Supplementary note: single substitutions in a nanobody against an Odoribacteraceae adhesin head domain

The surface covered by the binder is a mostly greasy patch where a short helical stretch meets neighboring loops, with a cluster of acidic residues along one edge. It belongs to the auto-transporter adhesin head GIN domain-containing protein from Odoribacteraceae, and the binder is a nanobody. Every structure and every outcome below is computed, with binding judged by a model and nothing measured at the bench.

Target sequence: MKTILIISLLLLLQVDSKDCLKSADKIILKYAGFDLETIIEITPQHFDVAFTDDCYIKIYEDSIYINKILHLLKELKVQDRDSTFGINTRAKIEIYNAGKVCNIYLDQFTVLINGIEYKNTPELCAEFEKLQAKPLDD
Starting nanobody sequence: EVQLVESGGGLVQPGGSLRLSCAASDYDLSKSMNGWYRQAPGKGREFVAAILRSGDTLYADSVKGRFTISRDNSKNTVYLQMNSLRAEDTAVYYCAAVNLRLRGSAYWGQGTQVTVSS

Structure prediction before any mutation:
Amino acid sequence: MKTILIISLLLLLQVDSKDCLKSADKIILKYAGFDLETIIEITPQHFDVAFTDDCYIKIYEDSIYINKILHLLKELKVQDRDSTFGINTRAKIEIYNAGKVCNIYLDQFTVLINGIEYKNTPELCAEFEKLQAKPLDD
Amino acid sequence: EVQLVESGGGLVQPGGSLRLSCAASDYDLSKSMNGWYRQAPGKGREFVAAILRSGDTLYADSVKGRFTISRDNSKNTVYLQMNSLRAEDTAVYYCAAVNLRLRGSAYWGQGTQVTVSS
């Protein structure tokens, strides 16, 4: 009985951490490259400063593409936590809804949403990797 | 050919100061993320300090308040001012740079020895 209650509570916490995924007016993908070499670890706090003018950006305002991204995020599974573990951030998703923004940070293996770590997927990674087909050099 | 050349290392007493320089040729440091690493005998390479393209700086906890990284774009040079040096700061110090827009590997210098000894 305690084990079932604990599992149910964990599922509710996972849904609560994804509350900002209910709907969106706009989604912005920012992508530096999952295999990009940097000389330091880029924490979520440093992502914007480190990659200003140095990342691929895609803005989605069409509901079809917005709902695709939201679906991929809703399907993520919580990552098991076995040790202290940092994210070396290579991508960001900004979800805008009714004047509020939800920031989601990624590396190739991990997606961080509201302090909860989720396992990244090939499908979500592919959405970012599509952006890299455009040149950054100008 | 891209080259990063460190200088300014040497022997210094504990509590002393040194200023390391990293001069770049065929590479624009103002467009790159720059950093200093060090390697003590028998240890792995350790992060010391970085300066981002924006000018923001980051430091290892072991050097905060004692070391200052800076970049002079007119001289295409990155500096590491090391104050209040301690024996544990003894290492070979390496300069590194990467231009994230070019999507290449980082460049590394050959290193300069810093020895802190009484």

Both chains are numbered sequentially as shown, so the nanobody numbers follow no antibody scheme. The greasy part of the target patch includes L36, I39, I40, V49, A50 and F51; the acidic edge includes D53, D54, D137 and D138. In the starting model, binder residues M33, Y37 and V98 lie against target I39, while L52 and L58 cover the helical stretch. Binder R53 and R101 both pair with target D54. Each round makes one substitution in the incumbent, the best design so far.

The first round tests L100E in CDR3. L100 sits in a pocket formed by target L36, F51 and D54. Versus the incumbent, the L100E variant is probably much the weaker binder, and the incumbent stays. The model finds no settled placement for E100, so its contacts cannot be read. A likely factor is charge: an acid replaces a greasy side chain close to the acidic D54.

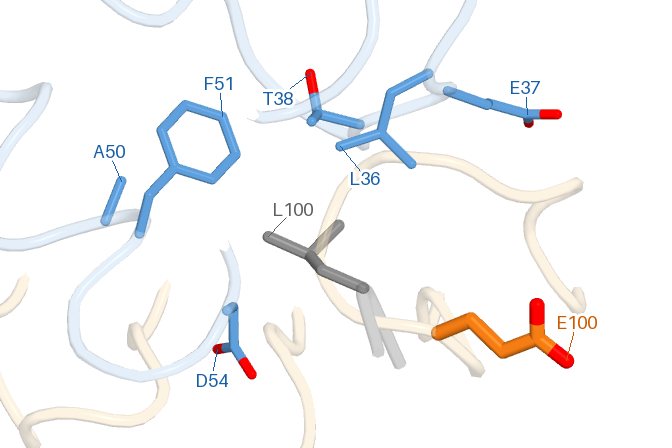
Close-up of L100E laid onto the earlier design's pose, with the old side chain gray, the new one orange and target residues L36, E37, T38, A50, F51 and D54 blue. The close-ups each come from a single predicted structure, whose polar contacts are dashed; a bond that most other predictions lack is treated as absent in the text.

The next round tests R101I, also in CDR3. R101 forms a salt bridge with target D54 and hydrogen-bonds to the backbone of D53. What R101I produces, where the target is concerned, is predicted to be far weaker binding, and the incumbent is kept. No reliable pose emerges for I101. Isoleucine has no charge to offer the acidic edge, which probably explains much of the loss.

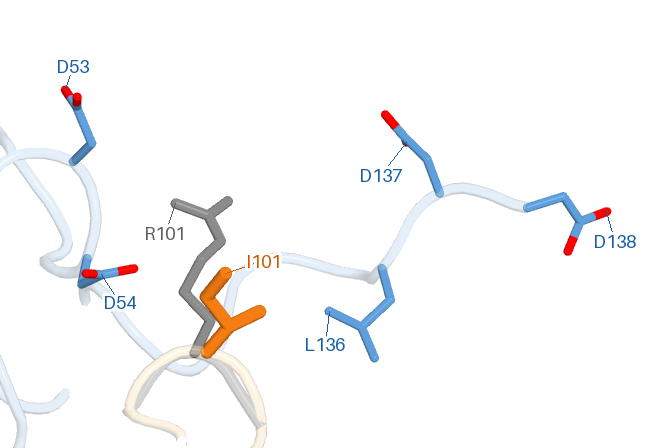
Close-up of R101I with target residues D53, D54, L136, D137 and D138.

The round after that tests S105F. S105 is a small CDR3 residue that only grazes target E37. S105F is predicted to weaken binding severely, and the design is not carried forward. The position of F105 is left unresolved by the model. The bulk of phenylalanine may be hard to fit here, though without a dependable pose this remains a guess.

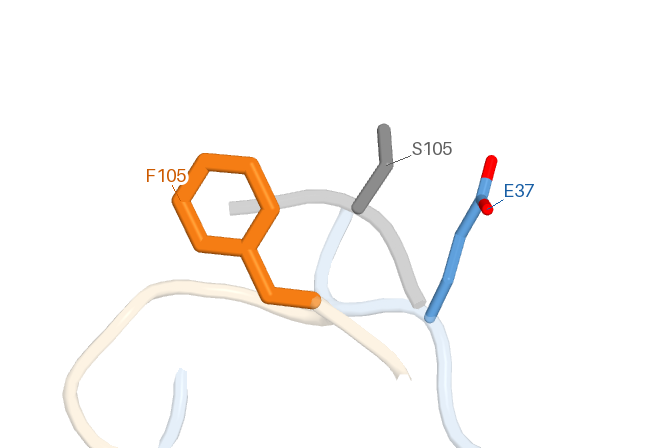
Close-up of S105F with target residue E37.

Position 100 returns with L100M, which replaces the leucine lying against target L36, F51 and D54 with another uncharged, greasy residue. In terms of binding the target, L100M presumably makes the binder far inferior to the incumbent, which remains in place. Again the model offers no trustworthy pose. Charge cannot account for this result; the pocket may be sensitive to side-chain shape as well as to greasiness.

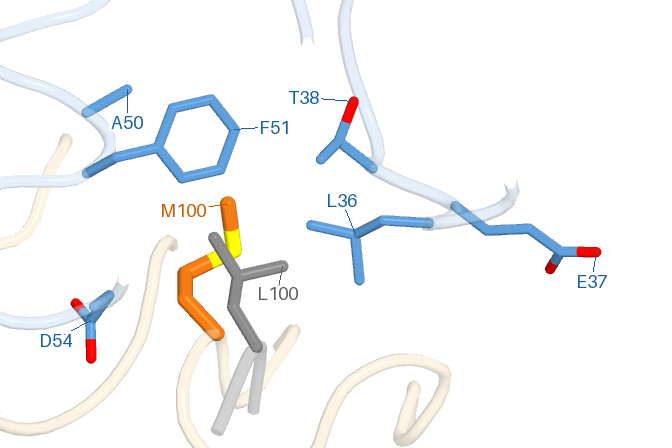
Close-up of L100M with target residues L36, E37, T38, A50, F51 and D54.

Attention moves to CDR2 with L52F. L52 rests on target V49 and A50 in the helical stretch. Under L52F, the interface with the target is predicted to become stronger, and the variant becomes the incumbent. F52 keeps both of those contacts and also reaches target I40. The larger aromatic side chain probably covers more of the greasy surface.

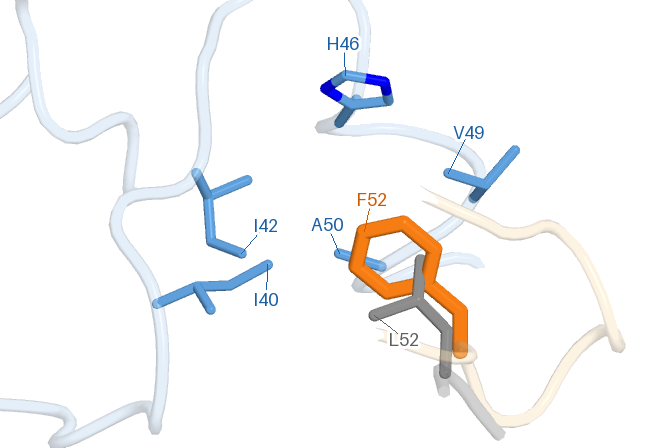
Close-up of L52F with target residues I40, I42, H46, V49 and A50.

With F52 in place, the next round tests A106G in CDR3. The side chain of A106 makes only a light contact with target I39. Versus the incumbent, the A106G variant is probably a much weaker binder, and it is set aside. G106 holds no steady contact with the target. Elsewhere, V98 leaves I39, and R103 gives up L36 and the backbone of A32 for a salt bridge with target D35; R53 also gains contact with D54. Removing even a small side chain seems to come with a wider rearrangement of the loop.

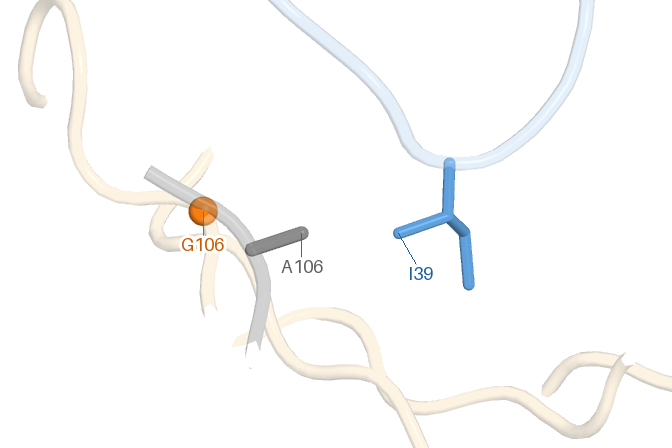
Close-up of A106G with target residue I39.

The next substitution is V98M. V98 lies against target I39 from CDR3. What V98M produces, where the target is concerned, is predicted to be weaker binding, so the incumbent stands. M98 settles on E37 and T38 instead of I39, and L100 loses its contact with L36. The longer side chain may suit the space beside I39 less well.

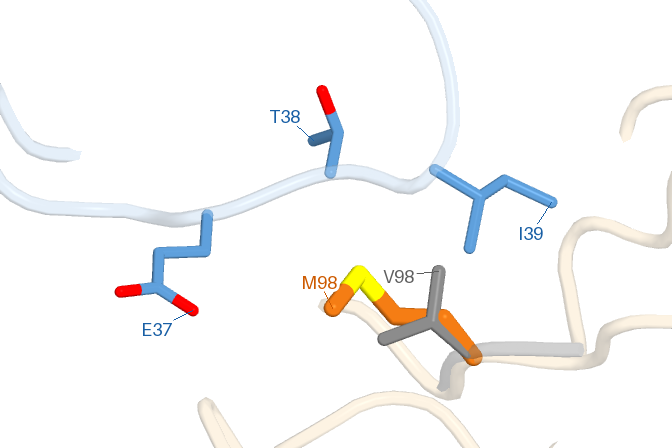
Close-up of V98M with target residues E37, T38 and I39.

R101N follows. In the incumbent, R101 pairs with target D54, hydrogen-bonds to the backbone of D53 and D137, and also touches L136 and D138. R101N is predicted to weaken binding greatly, and the incumbent is retained. N101 keeps only a faint contact with D54, while L100 loses L36. Asparagine is polar but uncharged and shorter, so it probably cannot replace arginine beside these acids.

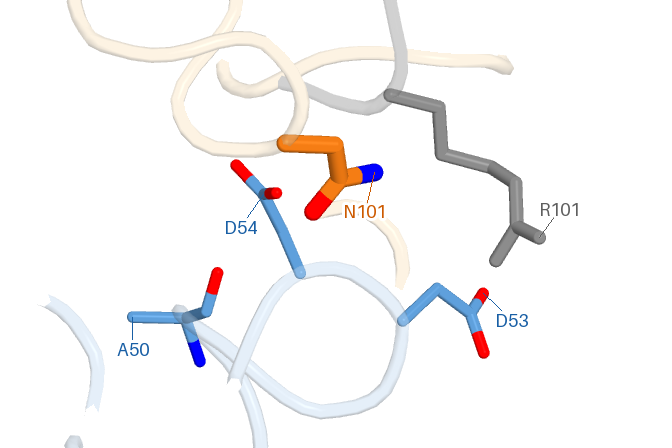
Close-up of R101N, with the old binder laid onto the new pose, and target residues A50, D53 and D54.

Position 106 is tested again with A106Y, which puts a large aromatic residue where alanine lightly touches target I39. In terms of binding the target, A106Y presumably makes the binder far inferior to the incumbent, which is unchanged. The model does not place Y106 convincingly. Size is a plausible obstacle, since tyrosine is much larger than alanine.

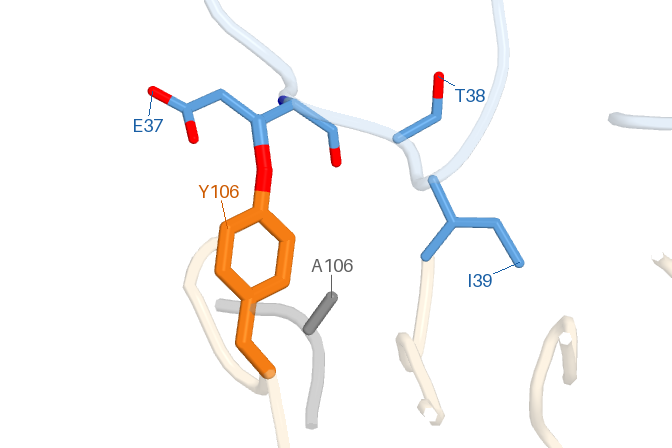
Close-up of A106Y with target residues E37, T38 and I39.

In CDR2, R53E reverses a charge. R53 forms a salt bridge with target D54. Under R53E, the interface with the target is predicted to become weaker, and the substitution is dropped. E53 now sits near D54 with the same negative charge, and R101 loses its hydrogen bond to the backbone of D137. Repulsion in place of attraction is the likely cause.

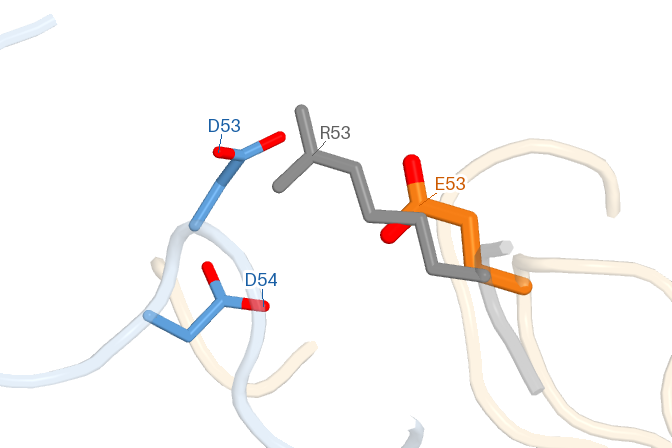
Close-up of R53E with target residues D53 and D54.

The next round tests A96S, at a CDR3 alanine lying against target I39. Versus the incumbent, the A96S variant is probably an equally good binder, and the incumbent is kept. S96 touches I39 only lightly. The two side chains are similar in size, which may be why so little changes.

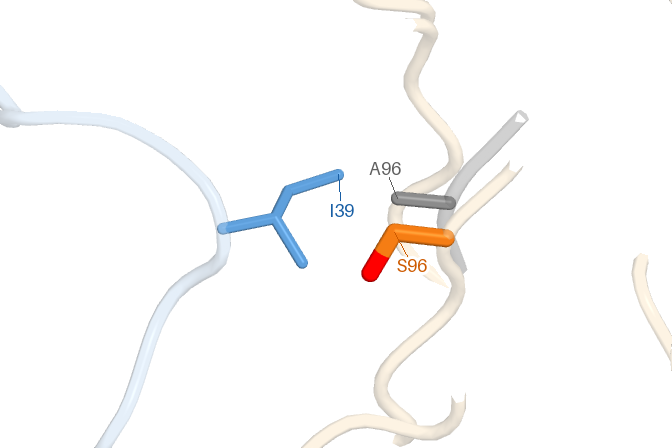
Close-up of A96S with target residue I39.

S54Q comes next in CDR2, where S54 just brushes target V49. What S54Q produces, where the target is concerned, is predicted to be essentially unaltered binding, so the incumbent stays. Q54 hydrogen-bonds to the backbone of T52, and R53 gains a salt bridge with D53, but R101 loses contact with D138. These gains and losses may roughly cancel.

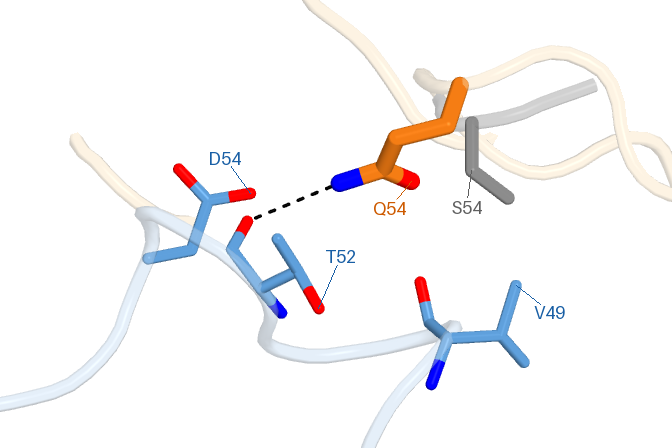
Close-up of S54Q with target residues V49, T52 and D54.

The following round tests L58Y. L58 covers target H46 from CDR2. L58Y is predicted to weaken binding sharply, and the incumbent holds. Y58 still contacts H46, adds a hydrogen bond to it and reaches I40; F52 gains I42, and R53 touches D54. Against this, A96 leaves I39, and R103 loses L36 and the backbone of A32. The local contacts alone do not explain so large a drop; the bulkier tyrosine may disturb the rest of the interface.

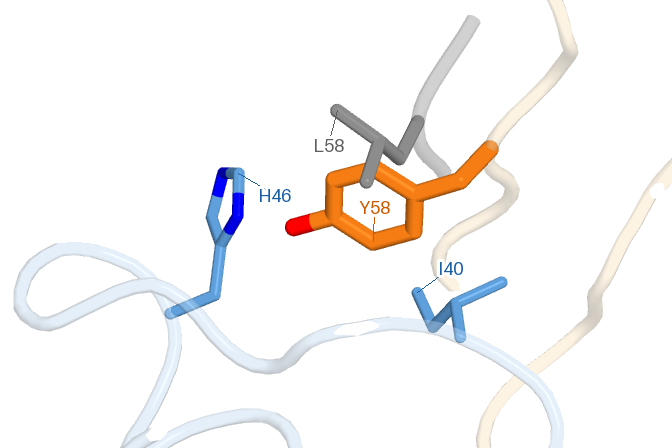
Close-up of L58Y with target residues I40 and H46.

G35A is tested in CDR1. G35 barely meets target I39. In terms of binding the target, G35A presumably makes the binder superior to the incumbent, and it is carried forward alongside F52. A35 rests more fully on I39. The added methyl group probably supplies a little extra greasy contact.

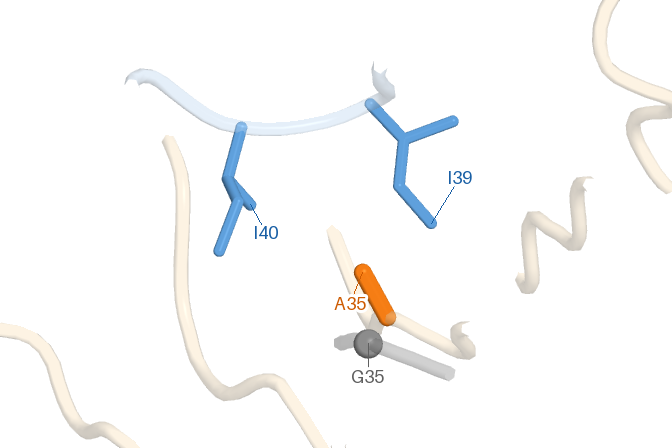
Close-up of G35A with target residues I39 and I40.

The next round tests D56P. D56 touches target V49 from CDR2. Under D56P, the interface with the target is predicted to become neither stronger nor weaker, and the incumbent remains. P56 keeps the V49 contact. R53 gains a hydrogen bond to the backbone of T52, while the backbone hydrogen bond from A106 to E37 disappears. The preserved contact with V49 may help to explain the similar result.

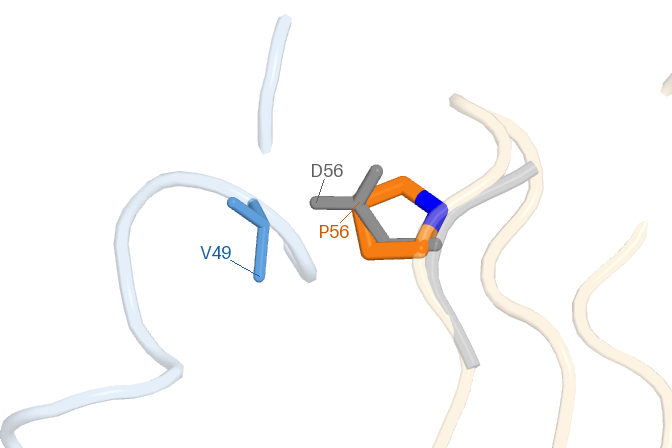
Close-up of D56P with target residue V49.

V98Y returns to the CDR3 valine that lies against target I39. Versus the incumbent, the V98Y variant is probably the weaker binder, and it is not adopted. Y98 keeps I39 and adds L36 and T38, yet the backbone hydrogen bond from A106 to E37 is lost. As with methionine here, a larger side chain brings no predicted benefit, perhaps because its size disturbs the loop.

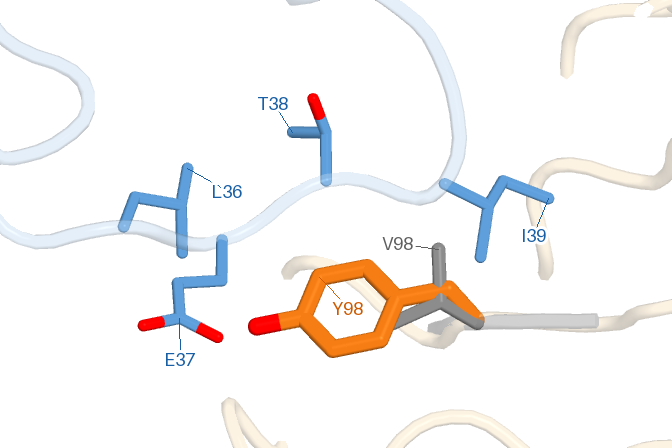
Close-up of V98Y with target residues L36, E37, T38 and I39.

M33Q exchanges a greasy CDR1 residue for a polar one. M33 lies against target I39 and I40. What M33Q produces, where the target is concerned, is predicted to be tighter binding, and the variant becomes the incumbent. Q33 stays on I39 and hydrogen-bonds to the backbone of target I39 and A50. F52 gains I42 and V98 gains T38, while binder A50 leaves I40 and R103 leaves L36. The new polar contacts probably outweigh the greasy ones given up.

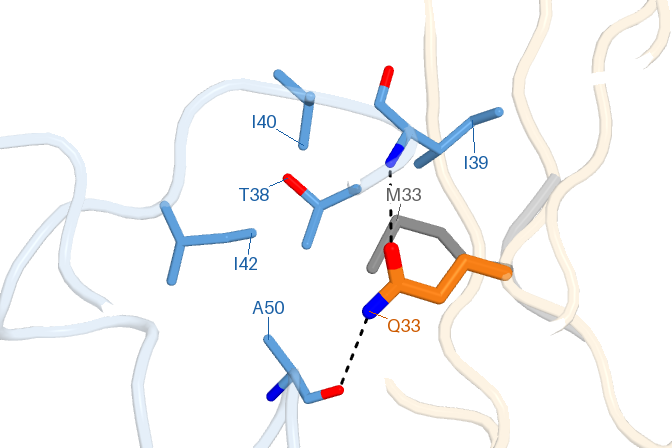
Close-up of M33Q with target residues T38, I39, I40, I42 and A50.

L100Y brings an aromatic residue to position 100, where leucine now touches target L36, T38, F51 and D54. L100Y is predicted to weaken binding greatly, and the incumbent is unchanged. Y100 keeps every one of those contacts except D54. Elsewhere, Q33 loses its hydrogen bond to the backbone of I39, F52 loses I42 and V98 loses T38. The larger tyrosine probably fits poorly, at a cost to its neighbors.

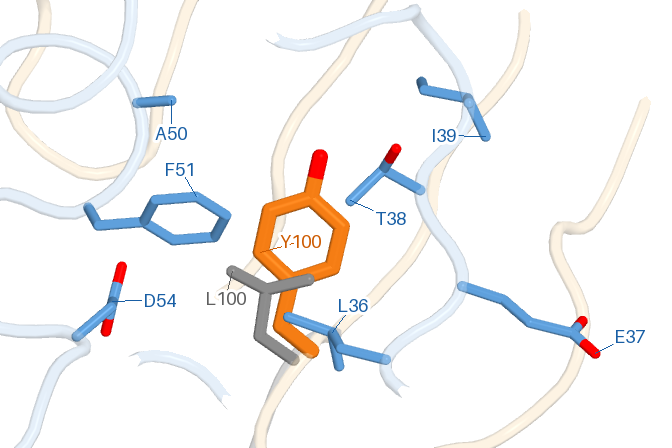
Close-up of L100Y with target residues L36, E37, T38, I39, A50, F51 and D54.

The best design overall is therefore the starting nanobody with L52F, G35A and M33Q. It is predicted to bind far better than the start, and the model is confident of its interface.

Sequence of the best design: EVQLVESGGGLVQPGGSLRLSCAASDYDLSKSQNAWYRQAPGKGREFVAAIFRSGDTLYADSVKGRFTISRDNSKNTVYLQMNSLRAEDTAVYYCAAVNLRLRGSAYWGQGTQVTVSS

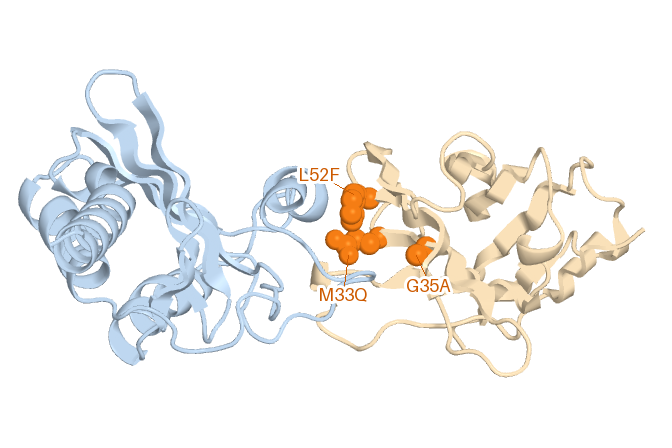
The whole complex of the best design, with the target pale blue, the binder pale orange and the side chains that differ from the start shown as orange spheres.

For this target, the predictions favor a binder that covers the greasy patch closely and meets the acidic edge with positive charge. At position 52, phenylalanine is preferred to leucine, spreading over target I40, I42, V49 and A50 in the best design. At 35, alanine is preferred to glycine beside I39. At 33, glutamine is preferred to methionine, which suggests that a polar side chain can pay its way where target backbone is within reach.

Position 100 favors leucine: glutamate, methionine and tyrosine are all predicted to be much worse, so neither greasiness nor size alone is enough. Position 101 favors arginine beside D53, D54, D137 and D138, with isoleucine and asparagine both faring badly. Arginine is also preferred to glutamate at 53. Valine at 98 outperforms methionine and tyrosine, and leucine at 58 outperforms tyrosine despite the latter's added contacts.

The predictions advise against acidic side chains facing D54, phenylalanine at 105, and either glycine or tyrosine in place of alanine at 106. Positions 54, 56 and 96 look more tolerant, since the one substitution tried at each changes little. Many rounds also shift contacts elsewhere, so these preferences belong to this binding pose and may not carry over to another.